# Antibody mutations against a polyketide cyclase from Pseudomonadota

The target was a polyketide cyclase from Pseudomonadota, possibly a single domain of it: MKTVHVEARTLAPAAEIWRLWLDVENSPQWDTDVEWSRMNGPFSVGHRGEFKLKNGPRLSFVLDEVREQQSYANTVRFFPGFHVRFTHEIRRGSGKGIVVQHGAQFSGPLAPILGLVLRKKIHAALSLAMKNMVALAERRPQPAASQAA

The starting antibody Fv, numbered sequentially along each chain: VH: DVQLQESGPSLVKPSQTLSLTCSVTGDSNSYGRWSWIRKFPGNRLEYMGFVYGDGKTFYNPSLKSRISITRDTSKNQYYLDLNSVTTEDTATYYCANRGLSYWGQGTLVTVSA VL: DIVLTQSPATLSVTPGNSVSLSCRASQSVSLYLHWYQQKSHESPRLLIKYVYSLESGIPSRFSGSGSGTDFTLSINSVETEDFGMYFCQQSYNFPYTFGGGTKLEIK

A model of the two together, with the target as the first chain:
């Protein structure tokens, strides 16, 4: 299985990163390749969502991992034989703050070929989205009580 | 920036249809959720329903047989129709978007003979 | 429908003191709990999204906490502009619902 990952370090709280992920309908604020996105139910395992790429298709996804303020993953079926699992993780870095990781895992019979063809484009899209998301998280004001956590 | 304004009649007779328009100016999220909320006398808020930019709707079950929410994307307008009103439908009606981050000013609708 | 119960119904406070407003859900709503302020003759204003995320332009004296079924809105050092109604709202399951509100008034 081929994977693509991007990481960023930030002093933003894990809770603010989690909030940005949780707020699916506003993800185009930072994921600028997305025209719109939505959940068809709660943000929990087994529930589905939809999104539209600005210069691409309307796609559906299913959440297959949700760990509050730690990680989540959603699988997109682009067409039969090609699936991409998008991963989102928060972890402690070696210094102050957190490390945020976005990733893509290619699967299905066509994944070896299409993973190679799409890898650079997906890496670029993930990198831009990460930069924008972290910038948003770092601009948000911090409630006094939440800083103790 | 984004402004929402409700318009429509302030007085409706029982059994008639209440029809309201939400006009949006400025930056709009045409693909997001466009909601109608009402506030009854006594400060009780009710989330009536919403429409997505692609026309998919979700209605509060308490109103499902009477409510219709529609849109005209070319005019950047969203509509509420509530059929067969009674005096219990007297409320201030609001439109809202972006996860209820932006609200209209509200319009009081009185249902009275 | 998920019922949100707010307490107290009315809270009298002298400006400068701190207060906490409670919202209890009839079942878990995870982090899908939001807080609004409504002053007389105004529209509701979103204060806090997803339990603890302060909306842009909202003073830092406002904060939120809780999870699951029990949630709290805290106002540190209440100012005269803070008096009015406060509502919680869940977006976990449709129909989305509001609490009955807490009136914050001058003592």
């Amino acid at each position: 299985m081929k994977t693509v990952h991007v990481e960023a370090r930030t002093l933003a709280p894990a809770a603010e990163i989690w909030r940005l992920w949780l707020d699916v309908e506003n993800s185009p604020q930072w994921d600028t390749d997305v025209e719109w996105s939505r959940m068809n139910g709660p943000f929990s395992v087994g529930h589905r969502g939809e999104f539209k790429l600005k210069n691409g298709p309307r796609l559906s996804f299913v959440l297959d991992e949700v760990r509050e303020q730690q990680s989540y993953a959603n699988t997109v079926r682009f067409f039969p034989g090609f699936h991409v699992r998008f991963t989102h993780e928060i972890r402690r870095g070696s210094g102050k703050g957190i490390v945020v990781q976005h990733g893509a895992q290619f699967s299905g019979p066509l994944a070896p070929i299409l993973g190679l063809v799409l890898r650079k484009k997906i890496h670029a899209a993930l990198s831009l989205a990460m930069k924008n998301m972290v910038a948003l998280a770092e601009r948000r004001p911090q409630p006094a009580a939440s800083q103790a956590a | 920036d984004v402004q929402l304004q409700e318009s429509g009649p302030s007085l409706v007779k029982p059994s008639q249809t209440l029809s309201l328009t939400c006009s949006v100016t400025g930056d709009s999220n045409s693909y997001g959720r466009w909601s109608w909320i009402r506030k009854f006398p006594g400060n009780r808020l009710e989330y009536m329903g919403f429409v997505y930019g692609d026309g998919k709707t979700f209605y509060n079950p308490s109103l499902k047989s009477r409510i219709s929410i529609t849109r005209d994307t070319s005019k950047n307008q969203y509509y509420l129709d509530l059929n067969s009103v009674t005096t219990e439908d007297t409320a201030t009606y609001y439109c809202a978007n972006r996860g209820l981050s932006y609200w209209g000013q509200g319009t009081l609708v009185t249902v009275s003979a | 429908d998920i019922v949100l119960t707010q307490s107290p119904a009315t809270l009298s406070v002298t400006p400068g003191n701190s207060v906490s407003l409670s919202c209890r859900a009839s079942q878990s709503v995870s982090l899908y709990l939001h807080w609004y302020q409504q002053k007389s003759h105004e529209s509701p204003r979103l204060l806090i999204k997803y339990v603890y995320s302060l909306e842009s332009g909202i003073p830092s004296r406002f904060s939120g906490s809780g999870s699951g079924t029990d949630f709290t809105l805290s106002i540190n050092s209440v100012e005269t502009e803070d008096f009015g109604m406060y509502f919680c709202q869940q977006s976990y399951n449709f129909p989305y619902t509001f609490g009955g509100g807490t009136k914050l008034e001058i003592k």

All structures and binding effects described here were predicted by computation, and none was measured.

## VH CDR1 and the VL loops

The first design combined VH Y31L with VL L31I, L54Y and Y92F, and scored far below the starting antibody. Originally, VH Y31 hydrogen-bonded to target E35 and lay against W36, while VL L31, L54 and Y92 touched target E68, P143 and P42, respectively. Leucine cannot form that hydrogen bond, but the variant could not be placed reliably, so the cause was unclear. The starting antibody remained the incumbent.

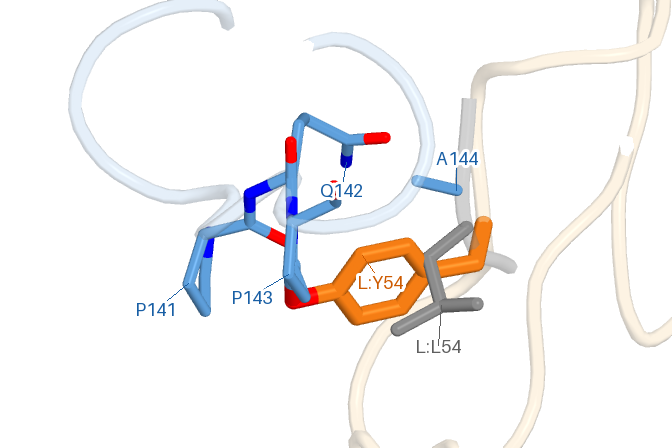
VL L54Y near target P141, Q142, P143 and A144, with the old side chain gray, the new one orange and target residues blue. Dashes in these pictures mark polar contacts in a single prediction; the text goes by what most predictions agree on, which may be fewer bonds.

Pairing VH Y31S with VL Y32L was predicted to strengthen binding greatly. The serine gave up the contacts with target E35 and W36, and the leucine kept target L22 but let go of F43. The antibody shifted, so that VH K56 gained a hydrogen bond to target N40 and a salt bridge to E50, and VL S30 bonded to target W18. Trimming two bulky rings may have allowed this new seating, though neither mutation could be credited alone. This design became the incumbent.

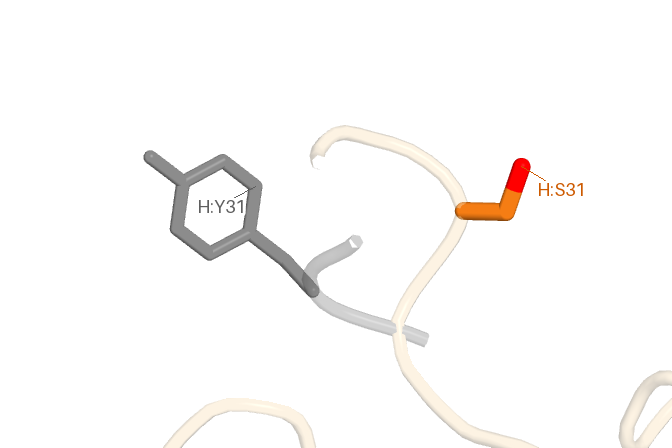
VH Y31S, with the old binder laid onto the new pose and no target residue close enough to draw.

VL S30R, S53T, L54F and Y92F together scored about level with the incumbent. VL R30 traded hydrogen bonds to target W18 and E68 for a salt bridge to E68. VL T53 rested on target R19, VL F54 made a backbone hydrogen bond to target R140, and VL F92 still covered target P42. However, the pose moved, drawing VL L31 off target A15 and W18 and bringing VL K49 near the like-charged target R19. Gains and losses may have cancelled, and the mutations were not kept.

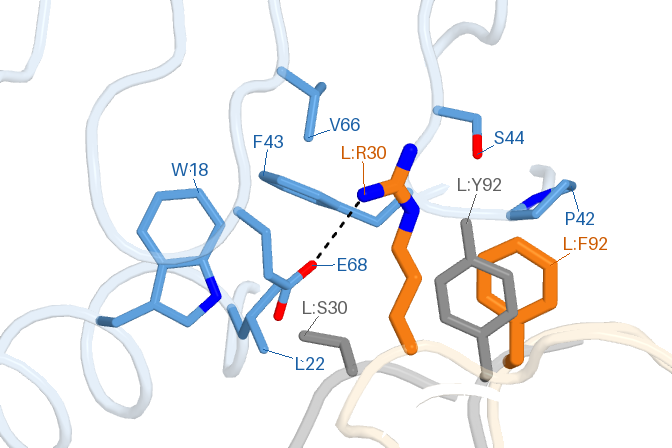
VL S30R and Y92F among target W18, L22, P42, F43 and E68.

## VH CDR2 and the VL contacts with the target helix

A design carrying VH Y52R and VL S30F, L31M and Y50D was much less likely to bind, by the model, and yielded no dependable pose. In the incumbent, VH Y52 bonded to target E25 and leaned on R38, while VL Y50 bonded to target D23 and leaned on R19. The replacements would put positive charge beside target R38 and negative charge beside D23, so repulsion was plausible. The VL CDR1 mutations also altered both residues touching target W18.

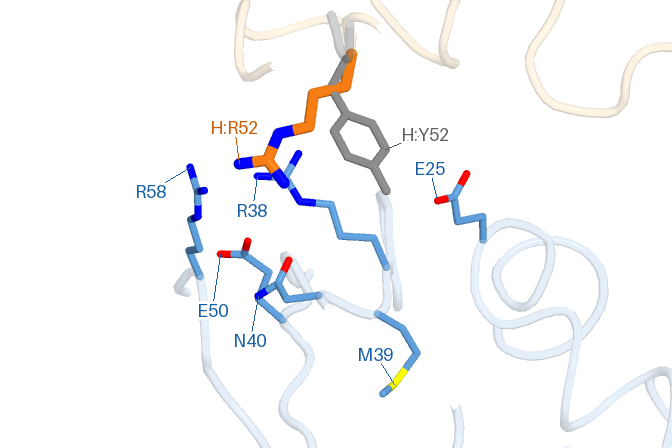
VH Y52R laid onto the earlier pose, near target E25, R38, N40 and E50.

The predicted effect of VL L31Y with S53Y was strongly negative. VL L31 had fitted against A15 and W18 of the target helix, whereas VL S53 only grazed target E16, R19, R140 and Q142. Two added rings might have crowded this surface, but there was no trustworthy complex to inspect.

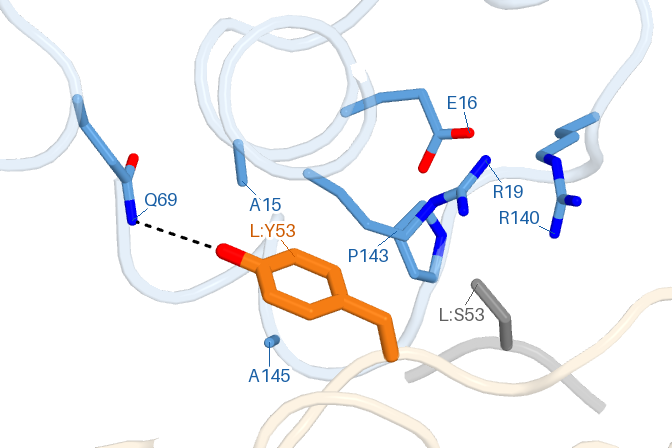
VL S53Y near target E16, R19, R140 and P143.

VH S30T, S31Y and R33K, together with VL L32E, were computed to be roughly neutral and were set aside. VH position 30 stayed out of contact, VH K33 preserved the salt bridge to target E25, and VL E32 still touched target L22. The restored VH Y31 recovered target E35 and W36, but the pose shifted, costing the bonds from VH K56 to target N40 and from VL S30 to target W18. Evidently a tyrosine at VH 31 could be accommodated, at least in this combination.

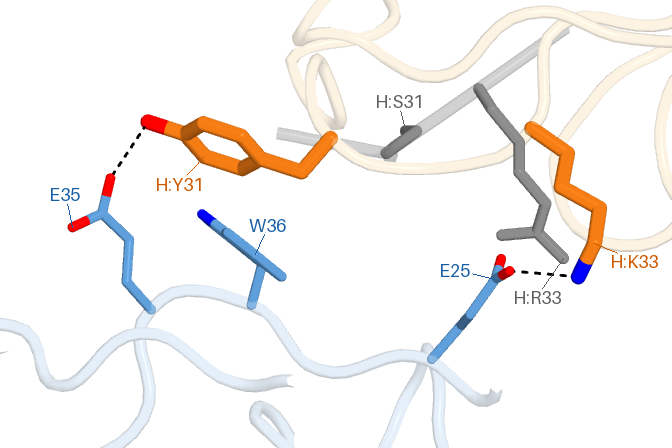
VH S31Y and R33K near target E25, E35 and W36, with the old binder laid onto the new pose.

Combining VH R33S and Y52T with VL Y52F and Y92K was predicted to weaken binding severely, and the binding position became uncertain. Both VH residues had held target E25, the arginine by a salt bridge and the tyrosine by a hydrogen bond, and their short replacements probably could not reach it. VL Y92K also removed a ring from target P42, while VL Y52F removed only a hydroxyl near target Q142. The loss could not be apportioned among them.

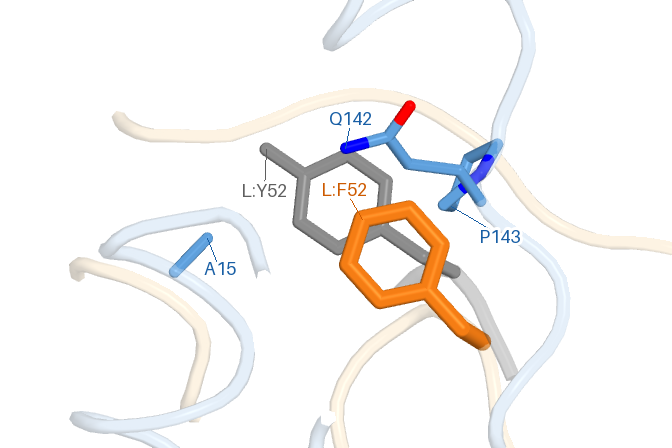
VL Y52F near target A15, Q142 and P143.

VL L31Y, this time with S53G, scored far below the incumbent and gave no reliable pose. Glycine could hardly crowd the target residues that the serine had grazed, although it might loosen the loop. Since the loss recurred with such a different partner, suspicion fell on the tyrosine replacing leucine against target A15 and W18.

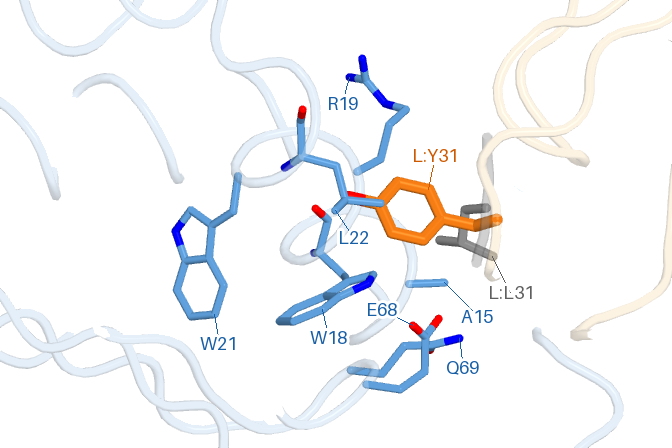
VL L31Y laid onto the earlier pose, near target A15, W18, R19 and L22.

## Polar contacts from VH and VL

VH R98Y with VL S30R was computed to be highly unfavorable, leaving the complex poorly defined. VH R98 had formed a salt bridge with target E25, which a neutral tyrosine cannot do. VL S30R displaced the serine bonded to target W18 and E68, but it had already appeared in a design of unchanged standing. Losing the VH charge was therefore the likelier cause.

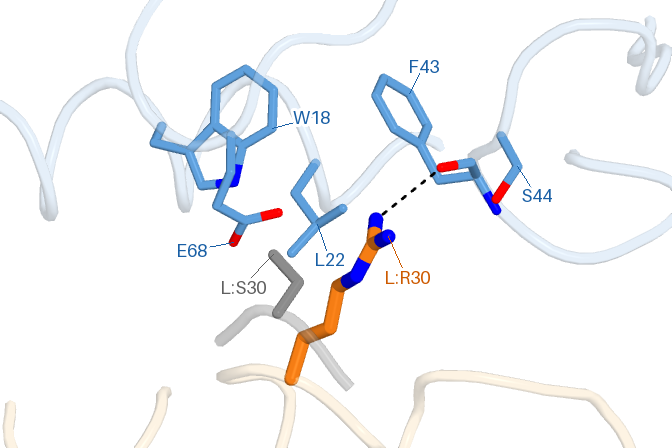
VL S30R near target W18, L22, F43 and E68.

With VL L31R and S53R, the antibody was far less likely to bind, by the model. One arginine replaced the hydrophobic contact with target A15 and W18, and the other would sit near target R19 and R140. Poorer packing and charge repulsion were both possible, though no credible pose emerged to distinguish them.

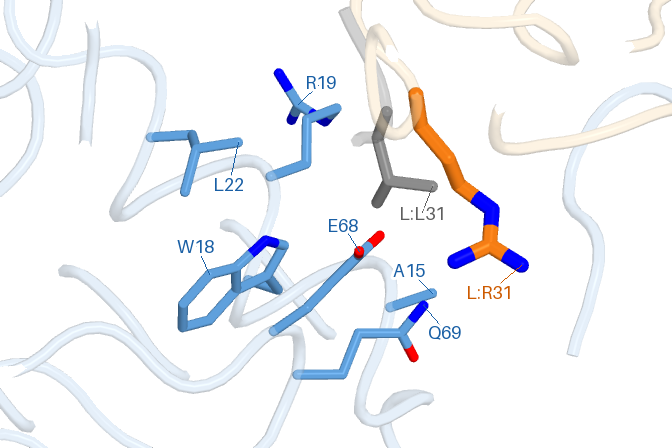
VL L31R near target A15, W18, R19 and E68.

The pair VH D54Q and VL L31N had a large negative predicted effect, with no well-defined complex. VH D54 had made salt bridges with R38 and R58 on the target's strands, and glutamine lacks the necessary charge. Asparagine is close to leucine in size, but its polar amide presumably suited target A15 and W18 less well.

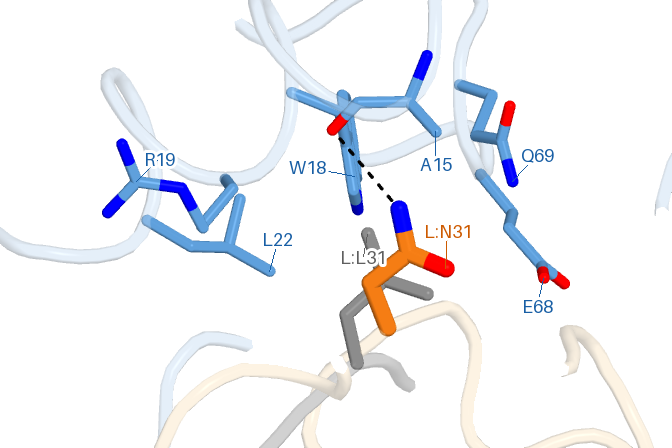
VL L31N near target A15, W18, R19 and L22.

VH D54Y with VL Y92V was predicted to weaken binding sharply and could not be positioned with confidence. The charge facing target R38 and R58 was again removed, and valine offered target P42 less surface than an aromatic ring. A second loss involving VH D54 suggested that its salt bridges mattered, though it was never mutated alone.

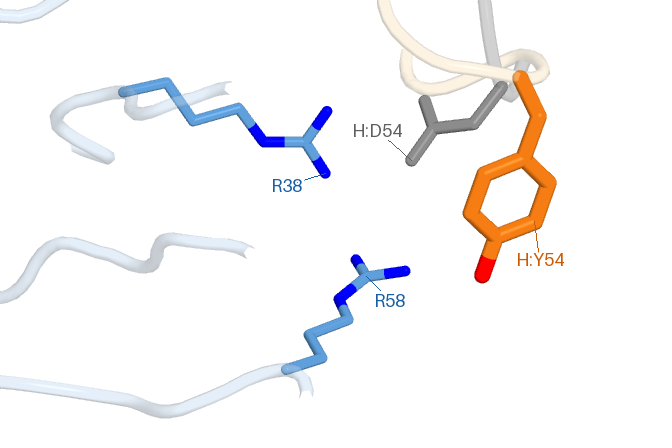
VH D54Y laid onto the earlier pose, near target R38 and R58.

## The CDR3 loops and their neighbors

VH G99Q with S101A scored above the incumbent and replaced it. Neither original residue had held a steady contact. VH Q99 now hydrogen-bonded to target D23 and N26, which suited an amide able to both donate and accept. VH A101 stayed clear of the target, while VH S31 gained contact with target W36 and VL L31 with target L22. The glutamine was the more obvious contributor, but an indirect role for the alanine remained possible.

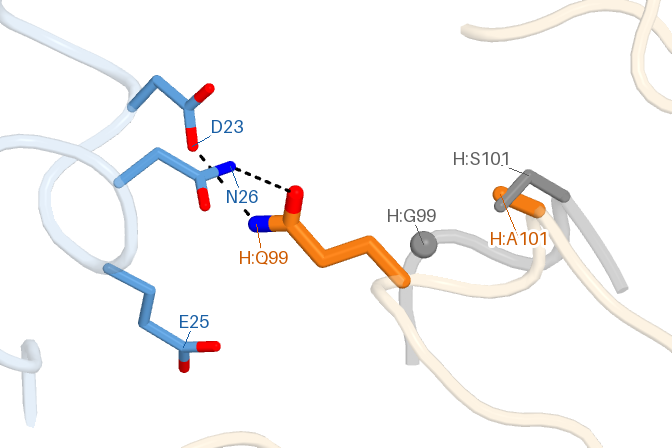
VH G99Q and S101A near target D23, E25 and N26.

VH Q99R with VL L32E was computed to be unfavorable. The arginine exchanged the hydrogen bonds to target D23 and N26 for a salt bridge to E25, which VH R33 already served. VL E32 still touched target L22, but VL L31 lost that contact, and VL K49 approached the positive target R19 and R140. VL L32E had been tolerated in an earlier combination, hinting that the glutamine's bonds were worth more than another salt bridge.

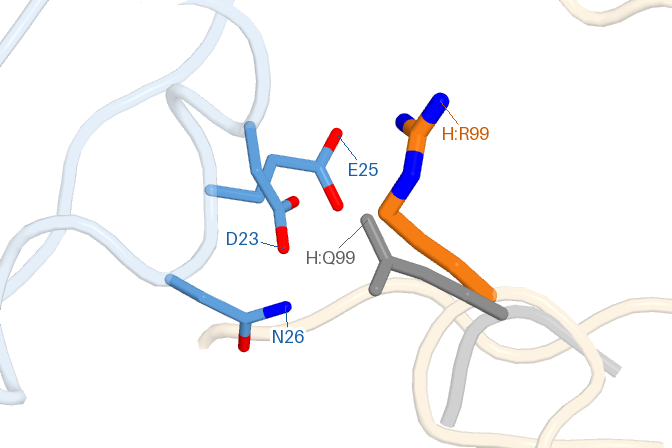
VH Q99R near target D23, E25 and N26.

The predicted effect of VH S31H with VL Y52F, N93D and F94R was positive, making this design the incumbent. VH H31 extended the serine's contact with target W36 and added a hydrogen bond to E35. VL F52 kept target A15 and S146 and spread onto E16, R19 and Q142, while VL D93 stayed on target P42. VL R94 reached the backbone of target M39 and lay against N40, where phenylalanine had made no lasting contact. The added contacts plausibly outweighed the packing lost between VH Y52 and target E25, though no mutation was isolated.

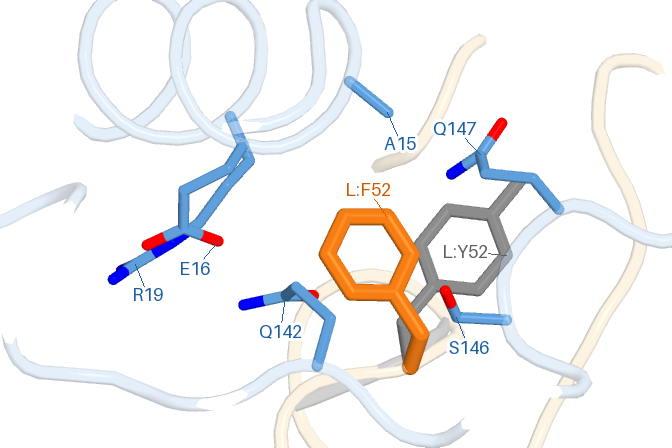
VL Y52F near target A15, E16, R19, Q142 and S146.

VH D54K and K56S with VL D93Y and R94M scored far below the incumbent. VH K54 abandoned target R38 and R58 for E35, and VH S56 left target N40 and E50 for W36. VL Y93 covered target G41 and P42, while VL M94 moved from target M39 and N40 to E25. As the pose shifted, VH H31 and Y52 lost their hydrogen bonds to target E35 and E25. Reversing the charge opposite two arginines may have driven this rearrangement, and the design was discarded.

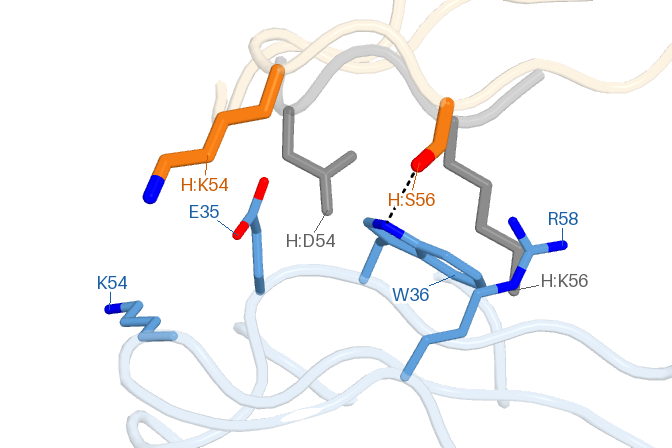
VH K56S and D54K near target E35, W36, K54 and R58, with the old binder laid onto the new pose.

## The interface as a whole

The best design carried VH Y31H, G99Q and S101A and VL Y32L, Y52F, N93D and F94R. It scored far above the starting antibody, with a confidently modelled interface.

Its sequence was: VH: DVQLQESGPSLVKPSQTLSLTCSVTGDSNSHGRWSWIRKFPGNRLEYMGFVYGDGKTFYNPSLKSRISITRDTSKNQYYLDLNSVTTEDTATYYCANRQLAYWGQGTLVTVSA VL: DIVLTQSPATLSVTPGNSVSLSCRASQSVSLLLHWYQQKSHESPRLLIKYVFSLESGIPSRFSGSGSGTDFTLSINSVETEDFGMYFCQQSYDRPYTFGGGTKLEIK

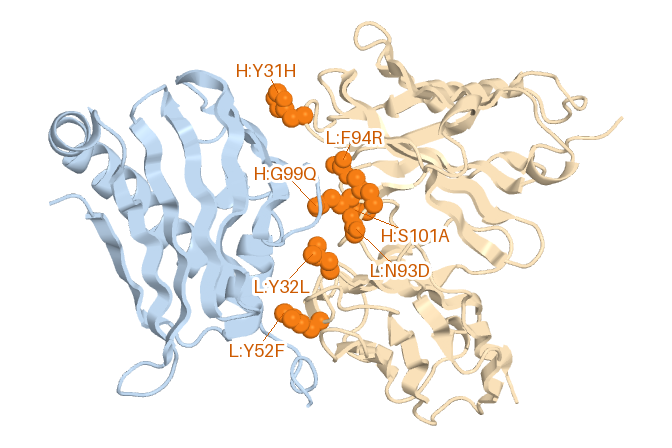
The whole complex, with the target pale blue, the binder pale orange and side chains that differ from the start shown as orange spheres.

The predictions favored complementary charges on VH: D54 facing target R38 and R58, K56 facing target E50, and a positive residue at position 33 beside Y52 at target E25. They also supported keeping VH R98. Hydrogen bonds came usefully from VH Q99 to target D23 and N26, VH H31 to target E35, and VL R94 to the target M39 backbone.

Along the target helix, they favored leucines at VL 31 and 32, the aromatic VL Y50 and F52, and VL S30 bonding to target W18. An aromatic residue at VL 92 suited target P42. The changes to avoid were removing the acid at VH 54, stripping target E25 of its partners, and replacing VL L31, where even isoleucine and methionine appeared only in much lower-scoring designs. Because mutations always came in groups, these preferences for individual positions remained inferences.